Interviewer: The target is an SCP-2 sterol transfer family protein from a Gammaproteobacteria bacterium.

Target sequence: MLNLFGNDWMSKYKDEWNKDPYLAKKLNEIKFTSTIGYGFPDEPRPRACIVIKNGYVVEAGNYTGQPLNWDLRAKQTHWEEWINREVSSTGLGLAWSTGKLKFIKGDYKEMIKSPAMSSPFIKSFSAMSRIS

Starting minibinder: PSEAELEAMLERAIENIRRFKRSGSRDKDVFEELVLEFFRIYLDYREVVKDEEKLRRALREFARVAS

The two are predicted to dock like this:
């Protein structure tokens, strides 16, 4: 059993992200380059991050101070719910609007402006469901 | 737009989702866009409306229809 957002978990997340043609390949088409942090509420920093270059994750693991474009926080029970059930656009929107998913950095409004970004962003949560 | 205009826009966005569901369509891309359109309008509504109960009602109706 892997600890959520631990180094081994994040390594498997990188693999699931990079092999998914509806995630990495789609983000490659727009040359998406960003750093996304993941963690829990009420902590000063995220637990982990991924560094994405041209749609593909090139670094994943413990957060060590990397500059972040996105910083996503939710309670562990909410992360586990989304991991056990594939999240949809409905589920993500409700999670954001009710405060279950917090964007410490990054803006939900900007994410949903374009299907080129919104669809792979939703798929990034689906990739988590494939990590046992 | 006014609060009343945004409420009408939300009602229309919800009705579009309801029609999609009734049609039996399995087009995931169309459904995703309908959901995102609701949330684009909801973002504007949330900036105008200060009544949290109205905001919760809008989300509850959306959730009922989109489930």
């Amino acid at each position: 059993m892997l600890n959520l957002f631990g180094n081994d978990w994040m390594s498997k997340y990188k693999d699931e992200w990079n092999k998914d043609p509806y995630l990495a390949k789609k983000l490659n088409e727009i040359k998406f380059t960003s750093t996304i942090g993941y963690g829990f509420p009420d902590e000063p920093r995220p637990r982990a991050c991924i560094v994405i270059k041209n749609g593909y994750v090139v670094e994943a693991g413990n957060y060590t101070g990397q500059p972040l474009n996105w910083d996503l926080r939710a309670k562990q029970t909410h992360w586990e719910e989304w991991i056990n059930r594939e999240v949809s656009s409905t589920g993500l929107g409700l999670a954001w609007s009710t405060g279950k998913l917090k964007f410490i950095k990054g803006d939900y409004k900007e994410m949903i402006k374009s299907p080129a970004m919104s669809s792979p962003f939703i798929k990034s949560f689906s990739a988590m469901s494939r990590i046992s | 737009p006014s609060e009343a205009e945004l409420e009408a826009m939300l009602e229309r966005a919800i009705e579009n989702i309801r029609r999609f569901k009734r049609s039996g369509s399995r087009d995931k891309d169309v459904f995703e866009e309908l959901v995102l359109e609701f949330f684009r309008i909801y973002l504007d509504y949330r900036e105008v409306v200060k009544d949290e109960e109205k905001l919760r009602r809008a989300l509850r109706e959306f959730a009922r229809v989109a489930s």

Designer: All structures here are computed, and every outcome reflects a predicted interface score rather than a measurement.

Interviewer: The first round puts asparagine in place of the binder's Arg46, which lies against the target's Trp96 and hydrogen-bonds to the backbone of Ser97. What happens?

Designer: It is a poorer predicted binder, so the starting design remains the baseline. Asn46 makes no lasting contact, probably because it is too short to reach.

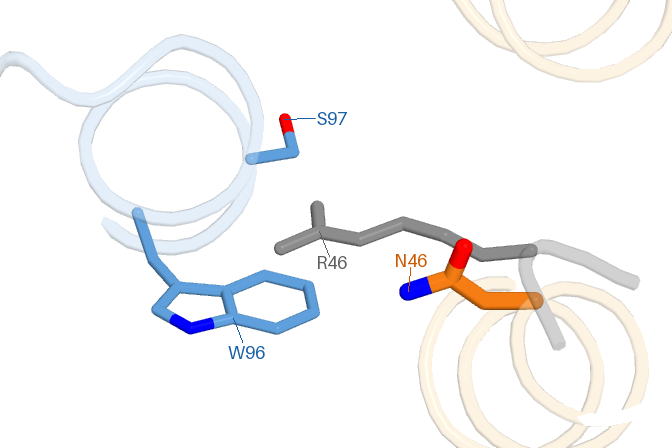
Asparagine in place of Arg46 near Trp96 and Ser97, with old side chains gray, new ones orange and target residues blue. Throughout, dashed lines are the polar contacts of just the one model drawn; the text follows the consensus of the predictions, so the two can differ.

Interviewer: What about lysine in place of the binder's Glu32, which rests on the target's Ile122?

Designer: That is inferior by the score. Lys32 keeps that contact and hydrogen-bonds to the target's Ser119, but the binder's Arg46 loses its bond to Ser97, which may outweigh the gain.

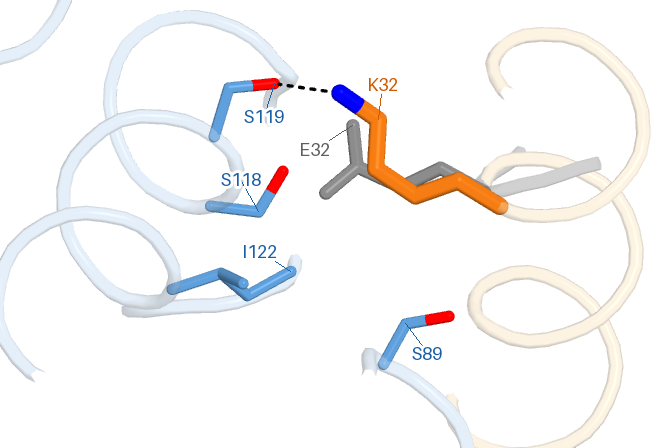
Lysine in place of Glu32, with the target's Ser89, Ser118, Ser119 and Ile122.

Interviewer: And lysine in place of the binder's Glu47, which has no steady target contact?

Designer: This gives a better predicted binder and becomes the baseline. Lys47 sits near the target's Lys109, where like charges should repel, so the contacts don't explain the gain.

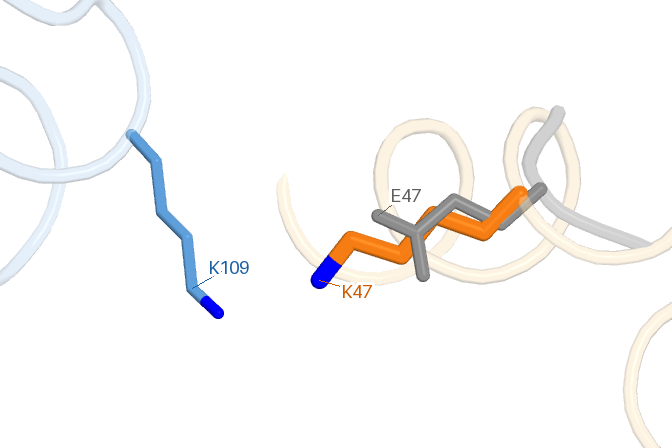
Lysine in place of Glu47, with the target's Lys109.

Interviewer: Now the binder takes lysine in place of Glu33, phenylalanine in place of Leu36 and tyrosine in place of Leu59. The old residues graze the target's Pro115, pack against Ile112 and rest on Ser97, respectively.

Designer: The combination is far inferior by the score, and the binder cannot be placed with confidence. Two aromatic rings may crowd the interface, but no single change can be blamed.

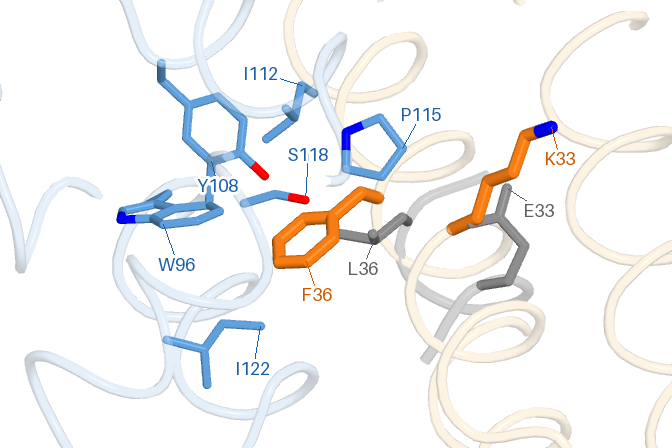
Phenylalanine in place of Leu36 and lysine in place of Glu33, with target residues including Ile112 and Pro115.

Interviewer: In this baseline, the binder's Glu32 only brushes the target's Ser89, Ser118, Ser119 and Ile122. How does methionine fare in its place?

Designer: The score is about level, so the baseline stands. Met32 settles against Ser89, Ser119 and Ile122, while the binder's Leu43 loses the target's Ile112, perhaps an even trade.

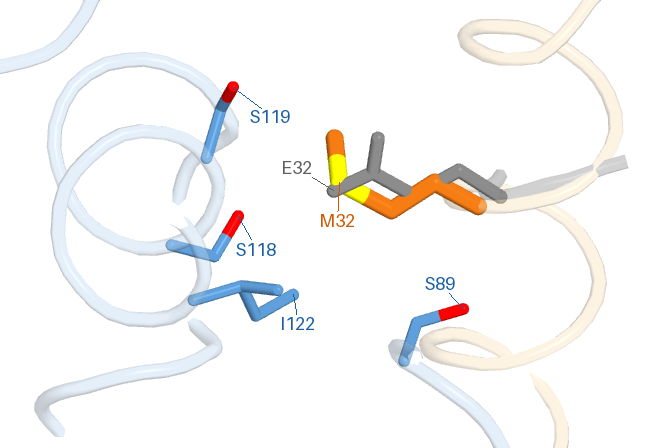
Methionine in place of Glu32, with the target's Ser89, Ser118, Ser119 and Ile122.

Interviewer: And serine in place of that same lightly touching Glu32?

Designer: It is a comparable predicted binder and isn't kept. Ser32 hydrogen-bonds to the target's Ser89, which the binder's Leu36 now also meets, while Leu43 again loses Ile112. Glutamate's charge seems dispensable here.

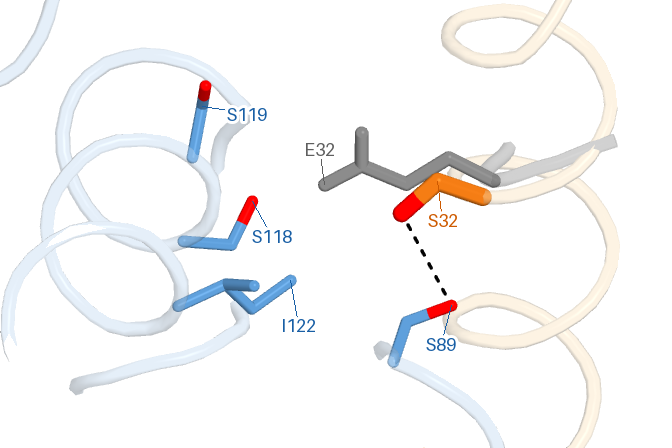
Serine in place of Glu32, with the target's Ser89, Ser118, Ser119 and Ile122.

Interviewer: Next the binder gets alanine in place of Val35, isoleucine in place of Leu36 and methionine in place of Leu59. Val35 covers the target's Ser89 and Thr90, Leu36 meets Ile112, and Leu59 meets Ser97.

Designer: The result is a much poorer predicted binder, with no reliable docking position. All three remain hydrophobic, so side-chain shape probably matters, though their effects can't be separated.

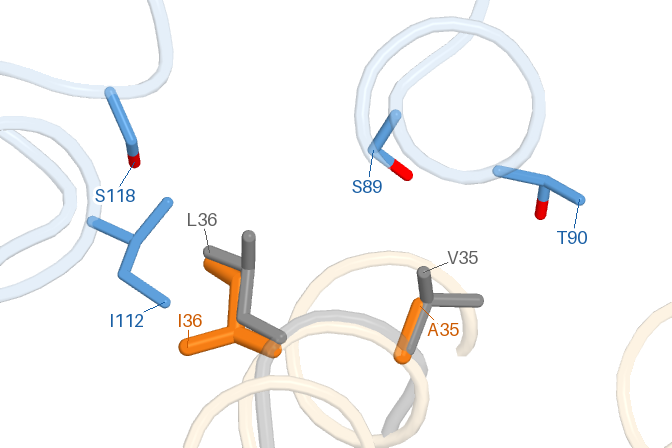
Isoleucine in place of Leu36 and alanine in place of Val35, overlaid on the earlier pose with the target's Ser89, Thr90, Ile112 and Ser118.

Interviewer: What about alanine in place of the binder's Leu43, which touches the target's Trp96, Lys109 and Ile112?

Designer: It is far superior by the score and becomes the baseline, alongside Lys47. Ala43 still meets Trp96 and Lys109. The binder's Leu36 gains the target's Ser89, Tyr42 gains Ser97, and Lys47 is no longer close to Lys109, although Ala63 loses Leu94. The smaller side chain probably lets the binder's second helix seat more comfortably.

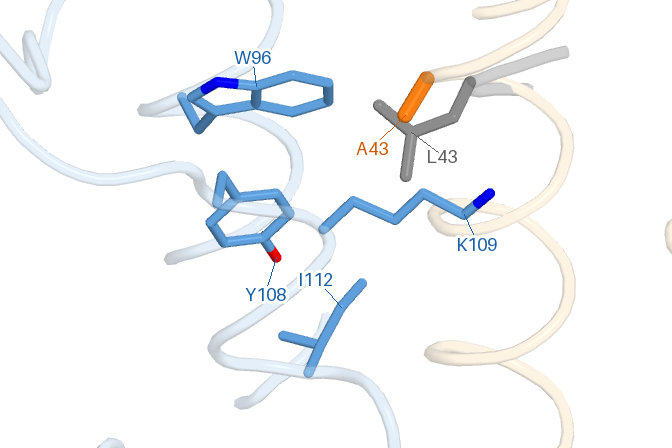
Alanine in place of Leu43, with the target's Trp96, Tyr108, Lys109 and Ile112.

Interviewer: The binder's Leu36 now lies against the target's Ser89 and Ile112. What does methionine do in its place?

Designer: The score hardly moves, and leucine stays. Met36 also reaches the target's Ser118 and Ile122, but the binder's Val35 loses Thr90. A flexible hydrophobic chain apparently fits without adding much.

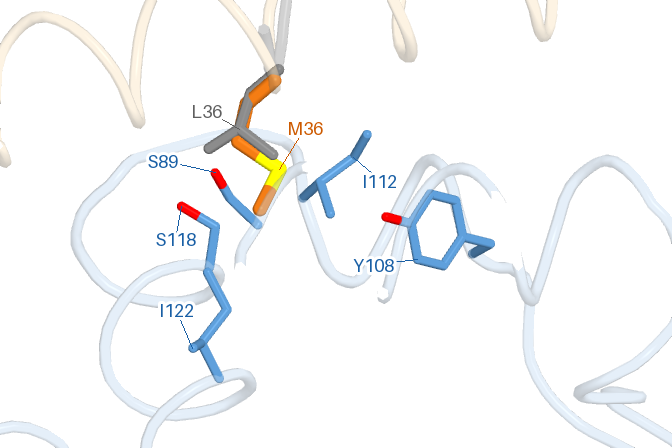
Methionine in place of Leu36, with target residues including Ser89, Ile112, Ser118 and Ile122.

Interviewer: How about tryptophan in place of the binder's Phe39, which sits over the target's Gly93, Leu94 and Trp96?

Designer: That makes a poorer predicted binder. Trp39 keeps those contacts, adds the target's Ser97 and Tyr108, and hydrogen-bonds to the Ser89 backbone. However, the binder's Phe62 loses Leu94. Glycine leaves room for a ring, but the larger one may disturb neighboring packing.

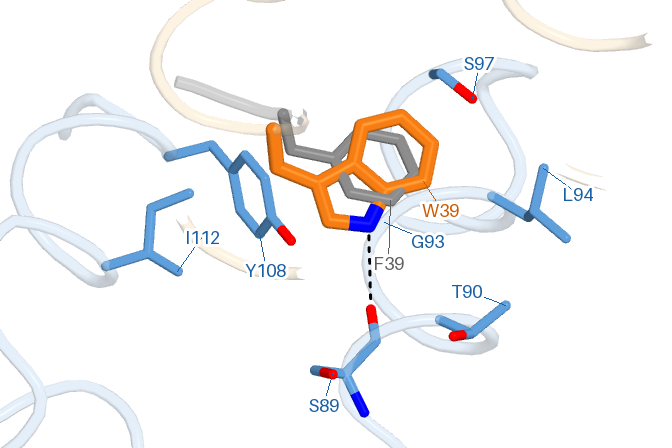
Tryptophan in place of Phe39, with target residues including Ser89, Gly93, Leu94 and Tyr108.

Interviewer: This round gives the binder asparagine in place of Ser25, serine in place of Glu32 and leucine in place of Phe62. Ser25 is in a loop without steady target contact, Glu32 meets the target's Ser89, and Phe62 covers Thr90 and Leu94.

Designer: By the score it is roughly equal, so the baseline holds. Asn25 stays out of contact and Ser32 hydrogen-bonds to Ser89. Leu62 keeps only Leu94, which the binder's Leu59 now also touches. Small gains and losses may cancel.

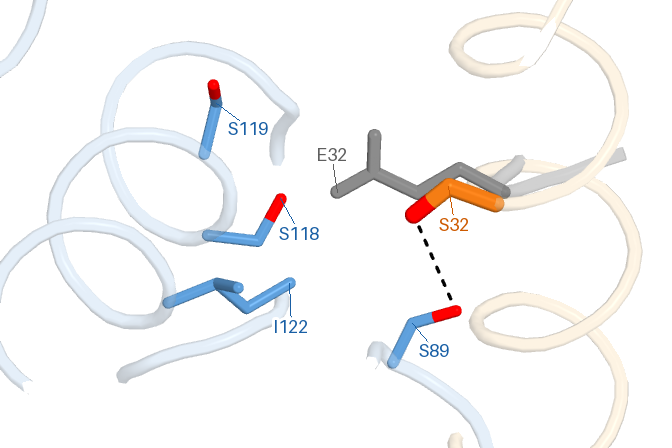
Serine in place of Glu32, with the target's Ser89, Ser118, Ser119 and Ile122.

Interviewer: What follows from phenylalanine in place of Leu59, on the binder's third helix against the target's Ser97?

Designer: Predicted binding is much poorer. Phe59 moves onto the target's Leu94, which the binder's Phe39 and Phe62 both lose, and Tyr42 loses Ser97. New hydrogen bonds from the binder's Glu32 to Ser89 don't compensate. The ring seems to displace useful neighbors.

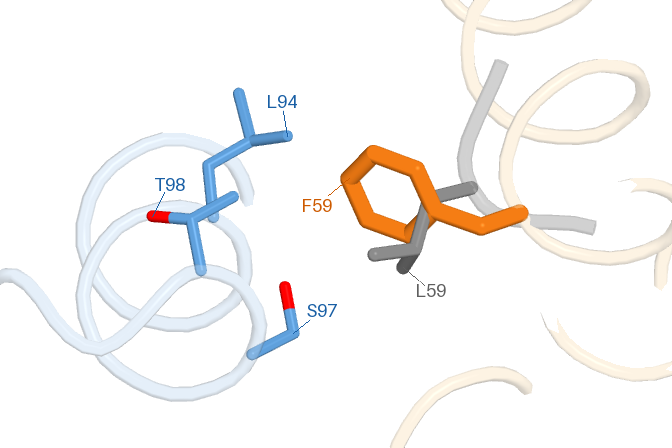
Phenylalanine in place of Leu59, with the target's Leu94, Ser97 and Thr98.

Interviewer: And proline in place of the binder's Glu32, which rests on the target's Ser89?

Designer: The score marks it as far inferior. Pro32 only skims Ser89. Since serine and methionine are tolerated here, the likely trouble is the backbone: proline lacks the amide hydrogen a helix uses for bonding.

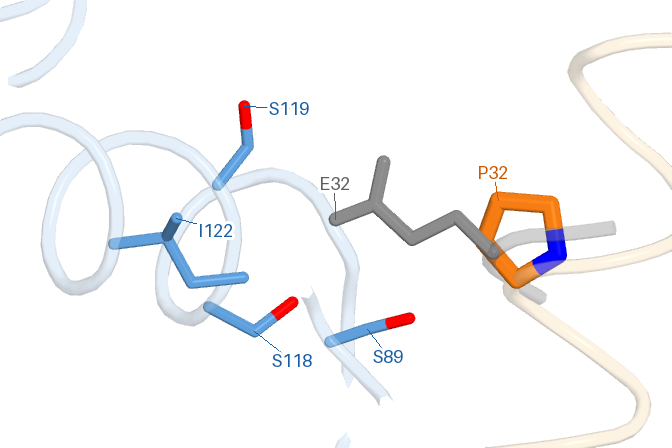
Proline in place of Glu32, with the target's Ser89, Ser118, Ser119 and Ile122.

Interviewer: What about phenylalanine in place of the binder's Glu33, which grazes the target's Pro115?

Designer: Predicted binding is essentially unchanged, and glutamate stays. The binder's Phe39 picks up the target's Tyr108, but Phe33 finds no stable partner, which probably explains the small effect.

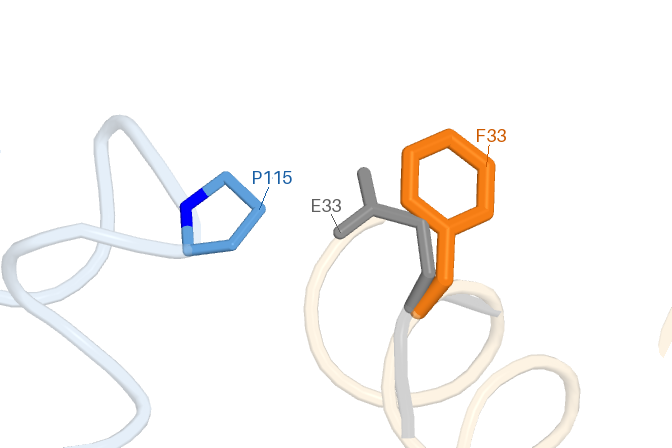
Phenylalanine in place of Glu33, with the target's Pro115.

Interviewer: Now the binder has asparagine in place of Glu33, valine in place of Leu36 and tryptophan in place of Arg40. Glu33 brushes the target's Pro115, Leu36 meets Ser89 and Ile112, and Arg40 lies on Ile112 and hydrogen-bonds to its backbone.

Designer: Together they are inferior by the score. Asn33 still brushes Pro115, and Trp40 spreads over the target's Lys109, Ile112 and Lys113 without the hydrogen bond. Val36 loses Ser89, and the binder's Val35 loses Thr90. Thinner packing there may contribute, but no change is isolated.

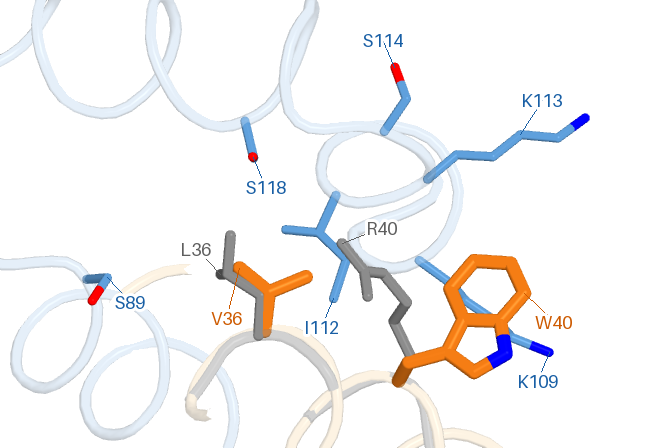
Tryptophan in place of Arg40 and valine in place of Leu36, with target residues including Ser89, Lys109, Ile112 and Lys113.

Interviewer: Suppose the binder takes leucine in place of Phe31, serine in place of Arg46 and phenylalanine in place of Leu55. Phe31 grazes the target's Thr90, Arg46 holds Trp96 and the Ser97 backbone, and Leu55 has no steady target contact.

Designer: That is a far poorer predicted binder. None of the new residues stays in touch with the target. Losing arginine's reach plausibly hurts, as with asparagine earlier, though the other changes may disturb the binder's own packing.

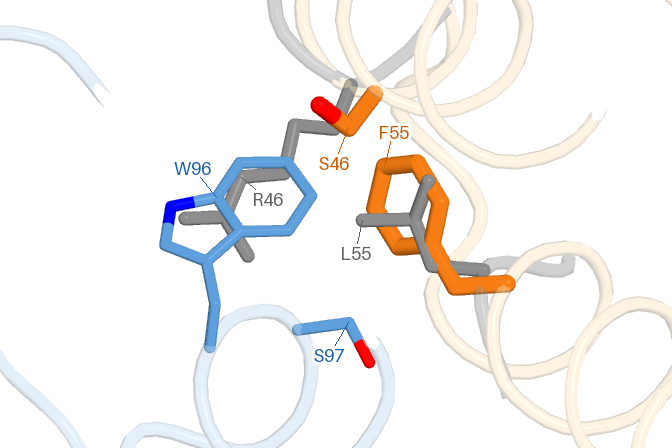
Serine in place of Arg46 and phenylalanine in place of Leu55, with the target's Trp96 and Ser97.

Interviewer: And glutamate in place of the binder's Val30, serine in place of Glu32 and alanine in place of Arg40? Val30 has no steady target contact, Glu32 meets the target's Ser89, and Arg40 packs and hydrogen-bonds at Ile112.

Designer: This is superior by the score, and all three enter the baseline. The pose shifts. Glu30 makes no steady contact, Ser32 skims Ser89, and Ala40 sits against the target's Tyr108 and Lys109. The binder's Asp29 and Glu33 settle on Pro115, and Glu33 hydrogen-bonds to Ser118, while Phe39 and Tyr42 leave Trp96 and Tyr42 also leaves Ser97. Removing arginine's bulk may allow the shift, but the credit belongs to the set.

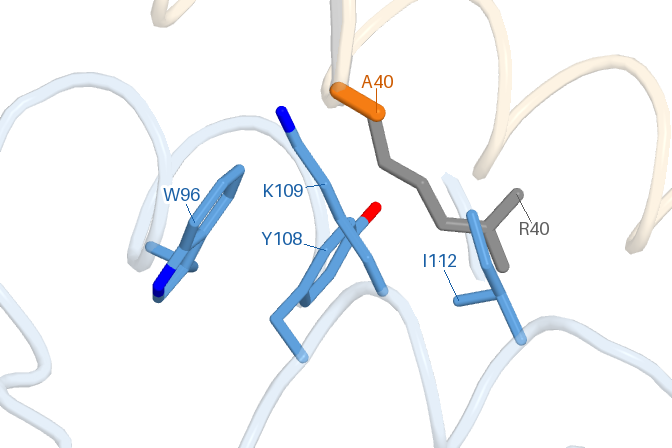
Alanine in place of Arg40, with the old binder overlaid on the new pose beside the target's Trp96, Tyr108, Lys109 and Ile112.

Interviewer: Which design is best overall?

Designer: That one, carrying Glu30, Ser32, Ala40, Ala43 and Lys47. It is a far better predicted binder than the start, with a confidently modelled interface.

Final sequence: PSEAELEAMLERAIENIRRFKRSGSRDKDEFSELVLEFFAIYADYRKVVKDEEKLRRALREFARVAS

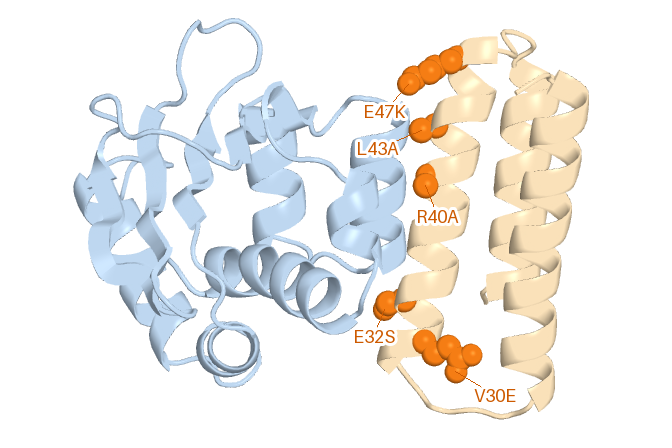
The final complex, with the target pale blue, the binder pale orange and side chains that differ from the start as orange spheres.

Interviewer: So what does this target want from a binder?

Designer: The predictions favor a closely fitted hydrophobic face. The binder's Phe39 covers the target's Gly93 and Leu94, Val35 meets Ser89 and Thr90, and Leu36 reaches Leu92, Tyr108 and Ile112. From the third helix, Leu59 meets Leu94 and Phe62 meets Thr90.

They favor a small side chain at binder position 43, facing the target's Trp96, and possibly at 40, where alanine succeeds only alongside other changes. Position 46 seems to need arginine's length, which in the final pose reaches the target's Thr98. Polar contacts complete the modelled interface: the binder's Glu33 bonds to Ser118, and Asp44 forms a salt bridge with Lys109.

The changes to avoid, by these predictions, are proline or lysine at binder position 32, short replacements at 46, tryptophan at 39 and phenylalanine at 59. Added contacts appear to help little when they cost neighboring residues their own.